Client: Which surface of the bacterial ribonuclease VapC does this minibinder cover?

Target: MKAVLVDSDILIEVFRARDRAILVRWGKLSQSDTMVLCSPVNVAELWGGVLSHEQSSLNDLFAAMTCIPIDAEVGRRAGAYLKQYSKSHNVKLGDALIAATASIHNVELWTRNRRHYPMKDVAFY

Starting binder: MSNKEYYKEIAKEIKEEIKEKFPENSPIARFLYFLIEIVEENLEIGIDDDEYYDFLLDVAREVIKN

A model of the two together, with the target as the first chain:
């Protein structure tokens, strides 16, 4: 089964529902046998910015996805990414955790900010 | 037909298409309902944004057809 991990910048645009290309691509992904995945990092980032009247819509968005939990193995790989890339590429903990999730679960990452993901073992959607 | 009634009827038609084509609670059905719900919620609180409603409903129909 194929899966795609979707980064917060894409999720924000899907939630804003203003970008036709992103919405159509999301729809095609959702119709396929491909699972649409998110990280607890993505959940935290979107919920941290949500307005009271938007909460129902945000719940609906995440109901269409599968959230992959972060375990110690993901944490260890994220730590290795931080050691390697934190200073050279300004990789933050959230980016490292998302990259580690994509790498360990062997799934492509959908993002508009590939600069945040210098990791050689991360493939992009 | 009023503008609000026009969009409500289209939303109803699309919801019926979703129900016919896609498994209940499938990721695609949930995404399509998300788009339609934006239109319905804005209409209920009195927001008049025909261009945005046309956009959302057109995206939903495009996704259903593909």
């Amino acid at each position: 089964m194929k899966a795609v991990l979707v980064d917060s910048d894409i999720l924000i645009e899907v939630f804003r529902a203003r970008d036709r290309a992103i919405l159509v691509r999301w729809g095609k992904l959702s119709q396929s046998d491909t699972m649409v995945l998110c990280s607890p990092v993505n959940v935290a980032e979107l919920w941290g910015g949500v307005l009271s009247h938007e909460q129902s819509s945000l719940n609906d968005l995440f109901a269409a996805m599968t959230c992959i939990p972060i375990d110690a193995e993901v944490g260890r790989r994220a730590g290795a990414y931080l050691k390697q890339y934190s200073k050279s590429h300004n990789v933050k903990l959230g980016d490292a955790l998302i990259a580690a999730t994509a790498s360990i679960h062997n799934v492509e990452l959908w993002t508009r900010n590939r600069r945040h993901y210098p990791m050689k073992d991360v493939a992009f959607y | 037909m009023s503008n609000k009634e026009y969009y409500k009827e289209i939303a109803k038609e699309i919801k019926e298409e979703i129900k016919e084509k896609f498994p209940e609670n499938s990721p695609i059905a949930r995404f399509l309902y998300f788009l339609i719900e934006i239109v319905e919620e804005n209409l209920e609180i009195g927001i008049d944004d025909d261009e945005y409603y046309d956009f959302l409903l057109d995206v939903a129909r495009e996704v259903i057809k593909n």

Consultant: A mostly helical patch, spanning target residues Val14 to Gln31 and His53 to Ala64, which the binder meets with its second and third helices. All structures and binding changes here come from computation, not experiment.

Client: The first mutant is p.Ile28Val+p.Phe31His. Binder Ile28 rests on target Gly27, Ser30 and Gln31, and Phe31 on Leu23, Trp26 and Gly27.

Consultant: Predicted binding is unchanged, so the start remains the running best. Both positions lose Gly27, but His31 keeps Trp26 and hydrogen-bonds to the target's Leu23 backbone, which may compensate.

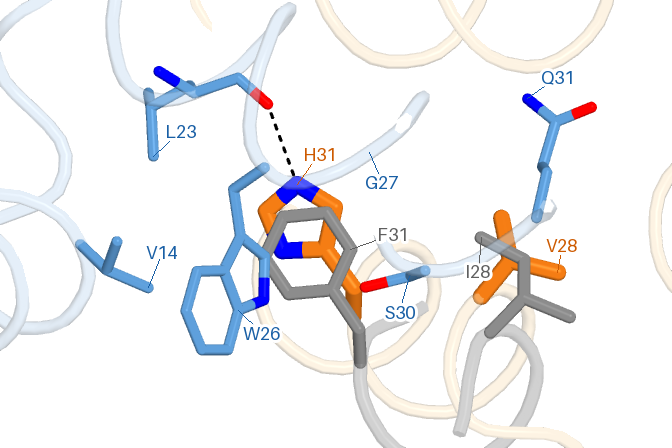
Mutations p.Ile28Val+p.Phe31His near target Leu23, Trp26, Gly27 and Gln31, with old side chains gray, new ones orange and target residues blue. These views use one predicted model apiece and draw its polar contacts as dashes; only those that persist from model to model count as bonds in the text.

Client: What about p.Phe34Ile+p.Ile38Met? Phe34 lies against target Val14, Phe15 and Ser57, while Ile38 grazes Ala17.

Consultant: Computed binding goes down. Met38 settles onto target Ala17, but Ile34 only brushes Ser57, Asp60 and Leu61. It probably lacks the ring's reach toward hydrophobic Val14 and Phe15.

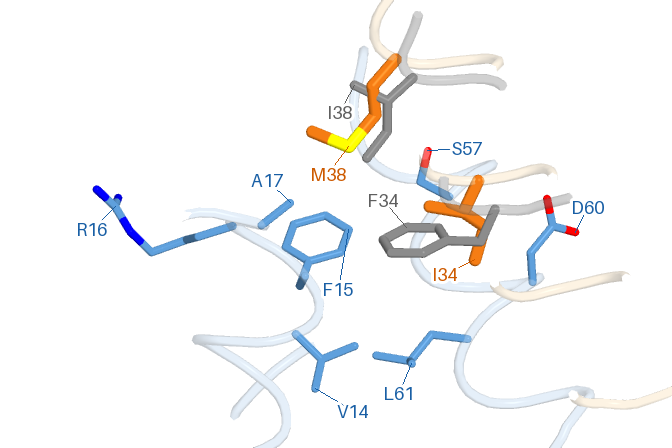
Mutations p.Phe34Ile+p.Ile38Met with target Val14, Phe15, Ala17 and Ser57.

Client: And p.Phe34Leu+p.Val63Asn? Phe34 has those same partners; Val63 touches target Gly27 and makes a backbone hydrogen bond with Gln31.

Consultant: This is a poorer predicted binder. Asn63 preserves those contacts, whereas Leu34 loses target Val14 and Phe15, making the missing ring the likelier cause.

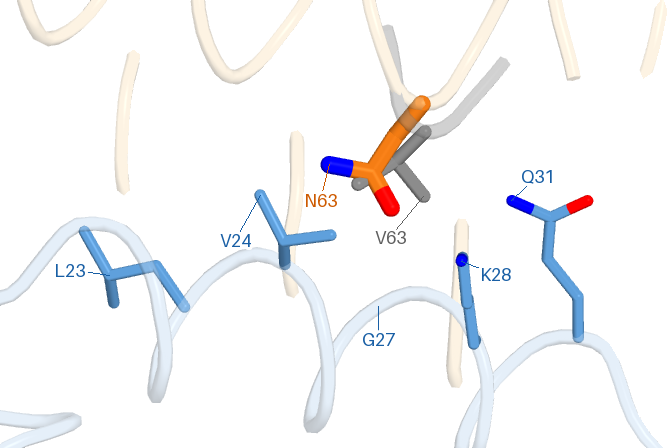
Mutation p.Val63Asn with target Gly27 and Gln31.

Client: How does p.Phe31Leu+p.Ile38Leu fare? Phe31 spans target Leu23, Trp26 and Gly27, and Ile38 skims Ala17.

Consultant: It is expected to hurt. Leu38 still skims Ala17, but Leu31 holds only Trp26. Glycine leaves room on a helix surface, and a flat ring may fill it better than leucine.

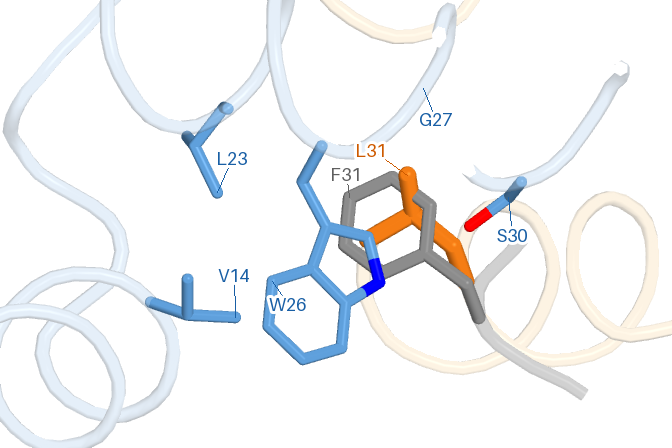
Mutation p.Phe31Leu with target Leu23, Trp26 and Gly27.

Client: Take p.Phe31Ala+p.Val59Glu, which replaces that ring over target Trp26 and a valine resting on Arg20.

Consultant: Predicted binding is greatly reduced. Both new residues make only glancing contact, and binder Asp58 loses its salt bridge to target Arg20. Alanine probably leaves a gap, while glutamate brings charge to a nonpolar spot.

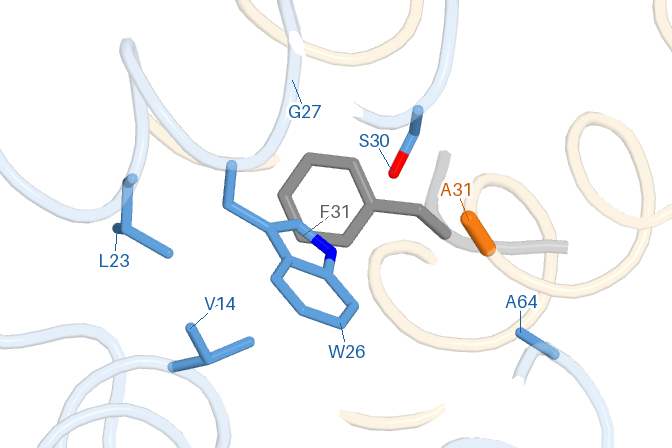
Mutation p.Phe31Ala with target Leu23, Trp26, Ser30 and Ala64.

Client: What of p.Phe31Gln+p.Leu35Glu? Beside Phe31's patch around target Trp26, Leu35 lightly touches Ala17 and Leu23.

Consultant: Computed binding falls steeply. Gln31 retains only Trp26, and Glu35 just grazes Leu23. Burying polar groups here likely costs them their water without supplying hydrogen-bond partners.

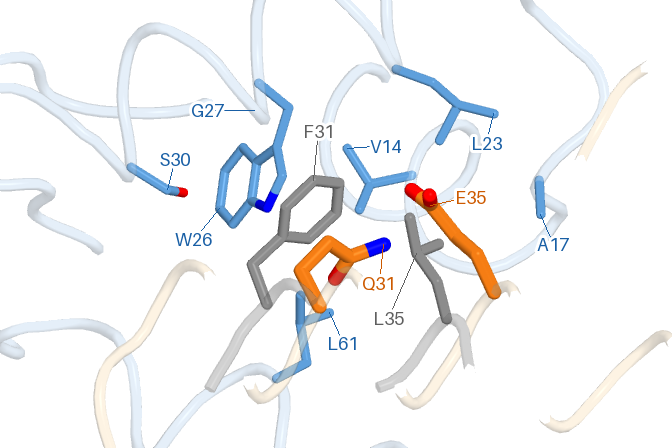
Mutations p.Phe31Gln+p.Leu35Glu with target Ala17, Leu23 and Trp26.

Client: In p.Arg30Lys+p.Phe55Thr, the old arginine leans on target Ala63 and Ala64, and the phenylalanine on Arg18, Arg20 and Leu23. What happens?

Consultant: Predicted binding holds steady. Lys30 keeps both alanines, while Thr55 makes no lasting contact. New contacts, including a salt bridge from binder Asp49 to target Arg18, may offset the lost ring.

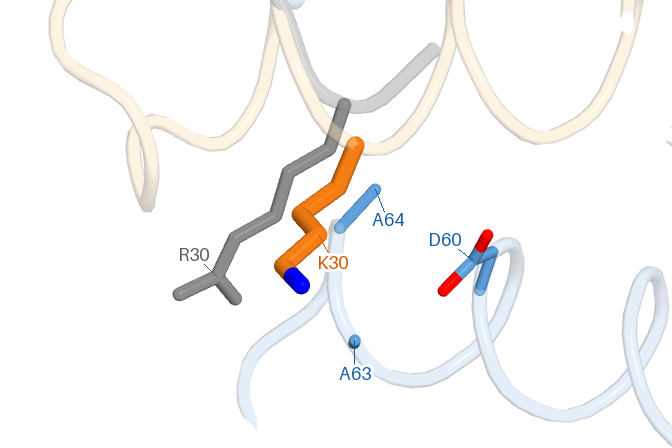
Mutation p.Arg30Lys with target Asp60, Ala63 and Ala64.

Client: And p.Leu56Phe+p.Asp58Lys? Leu56 brushes target Ala17, and Asp58 forms a salt bridge with Arg20.

Consultant: The pair is predicted to diminish binding sharply. Phe56 reaches target Leu23, but the salt bridge disappears, as does binder Tyr52's hydrogen bond to Ala17. A positive charge near Arg20 is a plausible culprit, as is crowding by the new ring.

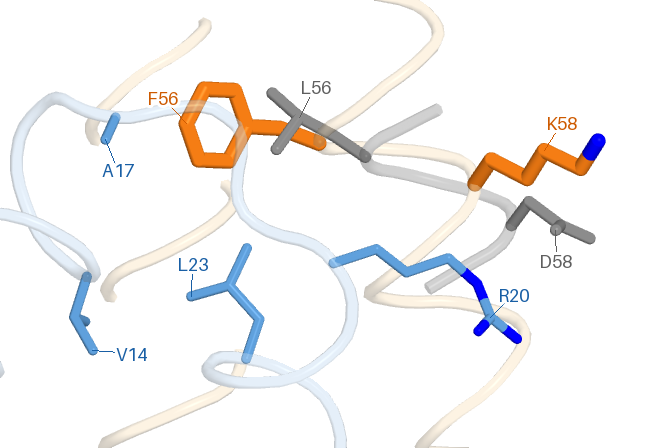
Mutations p.Leu56Phe+p.Asp58Lys with target Ala17, Arg20 and Leu23.

Client: Consider p.Phe31Leu+p.Tyr52Ile. Phe31 covers target Leu23, Trp26 and Gly27; Tyr52 lies on Arg18 and hydrogen-bonds to the Arg16 and Ala17 backbone.

Consultant: It is a far poorer predicted binder. Leu31 again keeps only Trp26, and Ile52 touches Arg18 without the hydrogen bonds. The drop exceeds that of the earlier Leu31 mutant, suggesting those bonds matter.

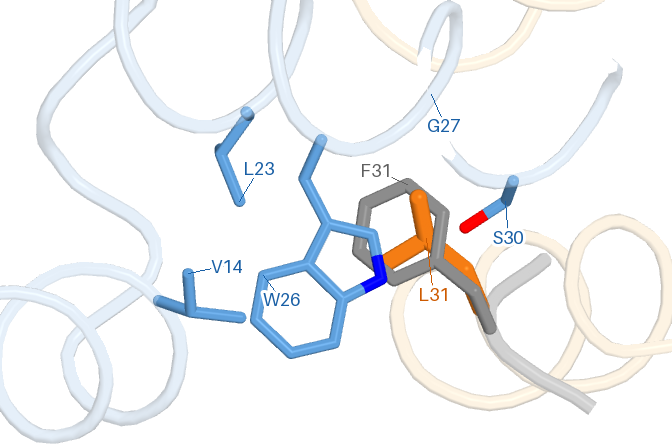
Mutation p.Phe31Leu with target Val14, Leu23, Trp26 and Gly27.

Client: How about p.Phe31Ile+p.Ile38Val, changing the ring on target Leu23, Trp26 and Gly27 and the light touch on Ala17?

Consultant: Expect this to hurt considerably. Ile31 meets only Trp26, and Val38 has no stable contact. Hydrophobicity alone seems insufficient at binder position 31, though the valine's share is unresolved.

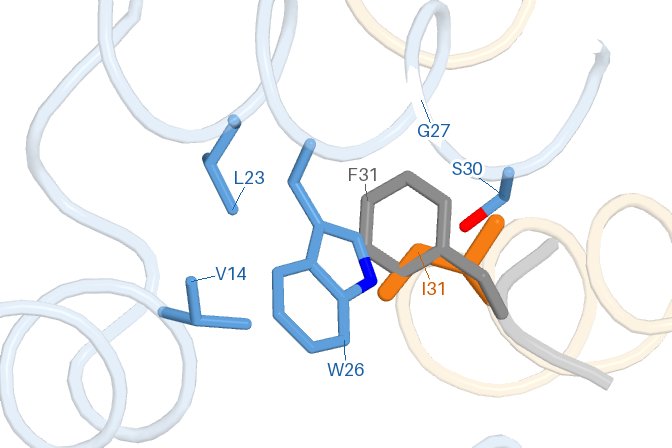
Mutation p.Phe31Ile with target Leu23, Trp26 and Gly27.

Client: What does p.Phe34Val+p.Glu37Arg do? Phe34 contacts target Val14, Phe15 and Ser57, and Glu37 sits near the like-charged Asp60.

Consultant: Predicted binding is reduced. Arg37 gains a salt bridge with target Asp60, but Val34 touches only that aspartate. The charge pairing apparently cannot repay the lost hydrophobic packing.

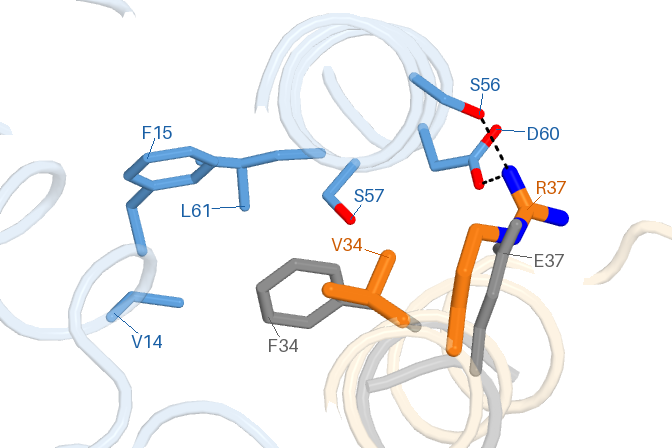
Mutations p.Phe34Val+p.Glu37Arg with target Val14, Phe15, Ser57 and Asp60.

Client: And p.Glu37Gln+p.Ile45Ala? Glu37 faces target Asp60, while Ile45 has no consistent partner.

Consultant: Computed binding goes up, and this becomes the running best. Neither new residue makes a lasting contact, and binder Phe34 loses target Ser57. Relief of the repulsion with Asp60 is the likeliest reason, though the alanine could contribute.

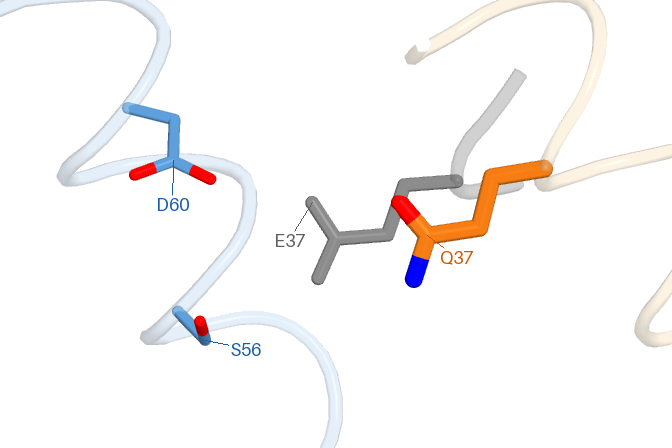
Mutation p.Glu37Gln with target Ser56 and Asp60.

Client: On that background comes p.Ile38Val+p.Glu41Asp. Ile38 grazes target Ala17, and Glu41 holds nothing steadily.

Consultant: This is predicted to boost binding, and it takes over as the running best. Asp41 lies against target His53 and hydrogen-bonds to Ser57, backbone included, while Val38 brushes Ser57. The shorter acid probably places its carboxylate better, although neither mutation appears alone.

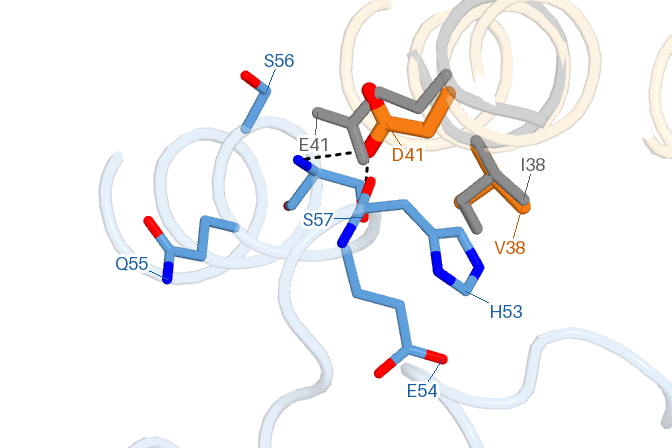
Mutations p.Ile38Val+p.Glu41Asp near target His53 and Ser57, with the old binder laid onto the new pose.

Client: What about p.Tyr52Gln+p.Asn66Gln? Tyr52 bonds to the target's Arg16 and Ala17 backbone and rests on Ala17 and Arg18; Asn66 skims Gln31.

Consultant: Predicted binding matches the running best, which stays. Gln52 keeps both hydrogen bonds, and Gln66 adds bonds to target Gln31 and the Lys28 backbone. Set against isoleucine, this suggests position 52 needs hydrogen bonding more than a ring.

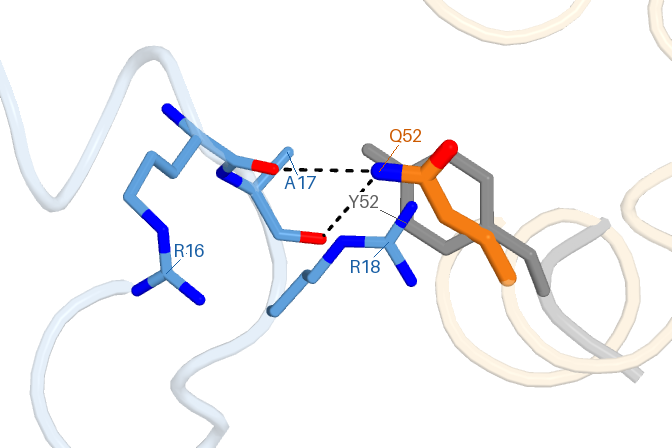
Mutation p.Tyr52Gln with target Arg16, Ala17 and Arg18.

Client: And p.Ile10Gln+p.Tyr33Phe? Ile10, in the binder's first helix, has no target partner, and Tyr33 just reaches Asp60.

Consultant: Computed binding stays level. Gln10 remains uninvolved and Phe33 still skims target Asp60, so the tyrosine hydroxyl appears dispensable.

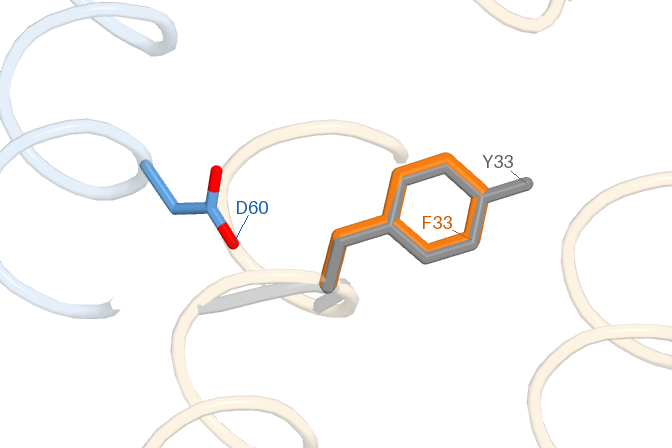
Mutation p.Tyr33Phe with target Asp60.

Client: How does p.Arg30Leu+p.Val63Phe compare? Arg30 lies on target Ala63 and Ala64; Val63 meets Gly27 and has its backbone bond with Gln31.

Consultant: It is neither a better nor a poorer predicted binder. Phe63 spreads over target Val24, Gly27, Lys28 and Gln31 but gives up the hydrogen bond, and Leu30 keeps only Ala64. Gains and losses may cancel.

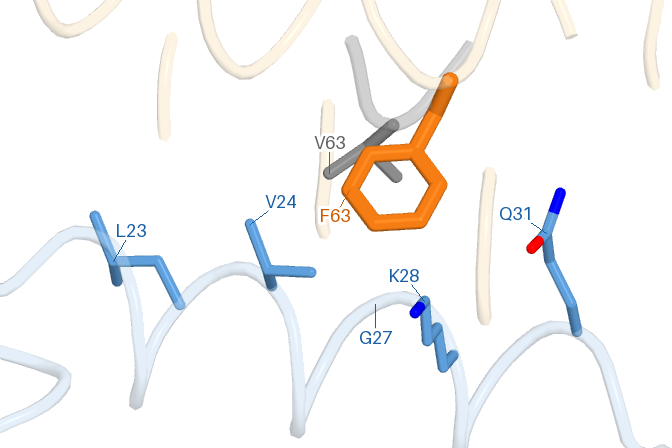
Mutation p.Val63Phe with target Val24, Gly27, Lys28 and Gln31.

Client: What about p.Ile47Ala+p.Leu56Val? Ile47, in a binder loop, rests on target His53, and Leu56 on Ala17.

Consultant: Predicted binding is essentially unchanged. Ala47 lets go of His53, Val56 only grazes Ala17, and binder Tyr52 loses its Ala17 hydrogen bond. The contacts don't explain why this costs so little.

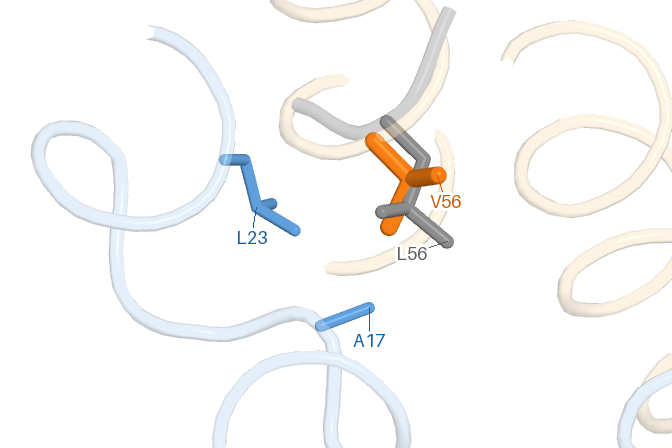
Mutation p.Leu56Val with target Ala17 and Leu23.

Client: Which design comes out best overall?

Consultant: The one carrying p.Glu37Gln+p.Ile38Val+p.Glu41Asp+p.Ile45Ala, a better predicted binder than the start, with a confidently modelled interface. In it, binder Gln37 lies against target Ser56, Ser57 and Asp60, and Ala45 against His53.

Final binder: MSNKEYYKEIAKEIKEEIKEKFPENSPIARFLYFLIQVVEDNLEAGIDDDEYYDFLLDVAREVIKN

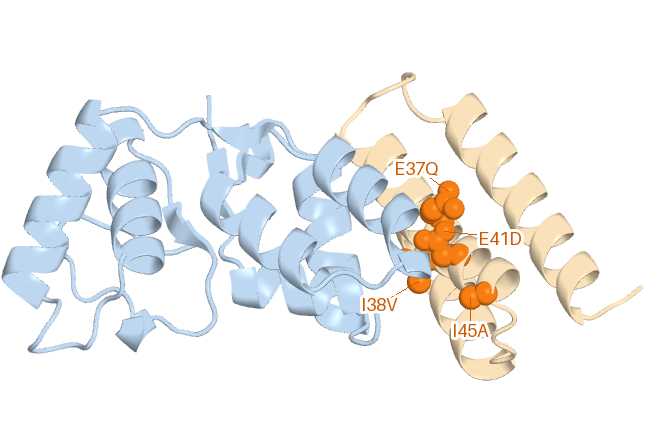
The whole final complex, with the target pale blue, the binder pale orange and side chains that differ from the start as orange spheres.

Client: So what does this target want from a binder?

Consultant: The predictions favor rings at binder position 31, over target Leu23, Trp26 and Gly27, and at 34, against Val14 and Phe15. Phenylalanine suits both, and histidine appears tolerated at 31. Position 52 seems to need a hydrogen-bonding side chain, tyrosine or glutamine, for the target's Arg16 and Ala17 backbone.

They also favor neutral glutamine at binder position 37 beside target Asp60, a short acid at 41 for Ser57, and an acid at 58 for Arg20. Binder positions 30, 33, 47, 55 and 63 look more forgiving.

Every mutation comes paired, so these assignments are inferences. With that caveat, the predictions argue against aliphatic replacements at binder positions 31, 34 and 52, glutamine at 31, acids at 35, 37 and 59, and a positive charge facing target Arg20.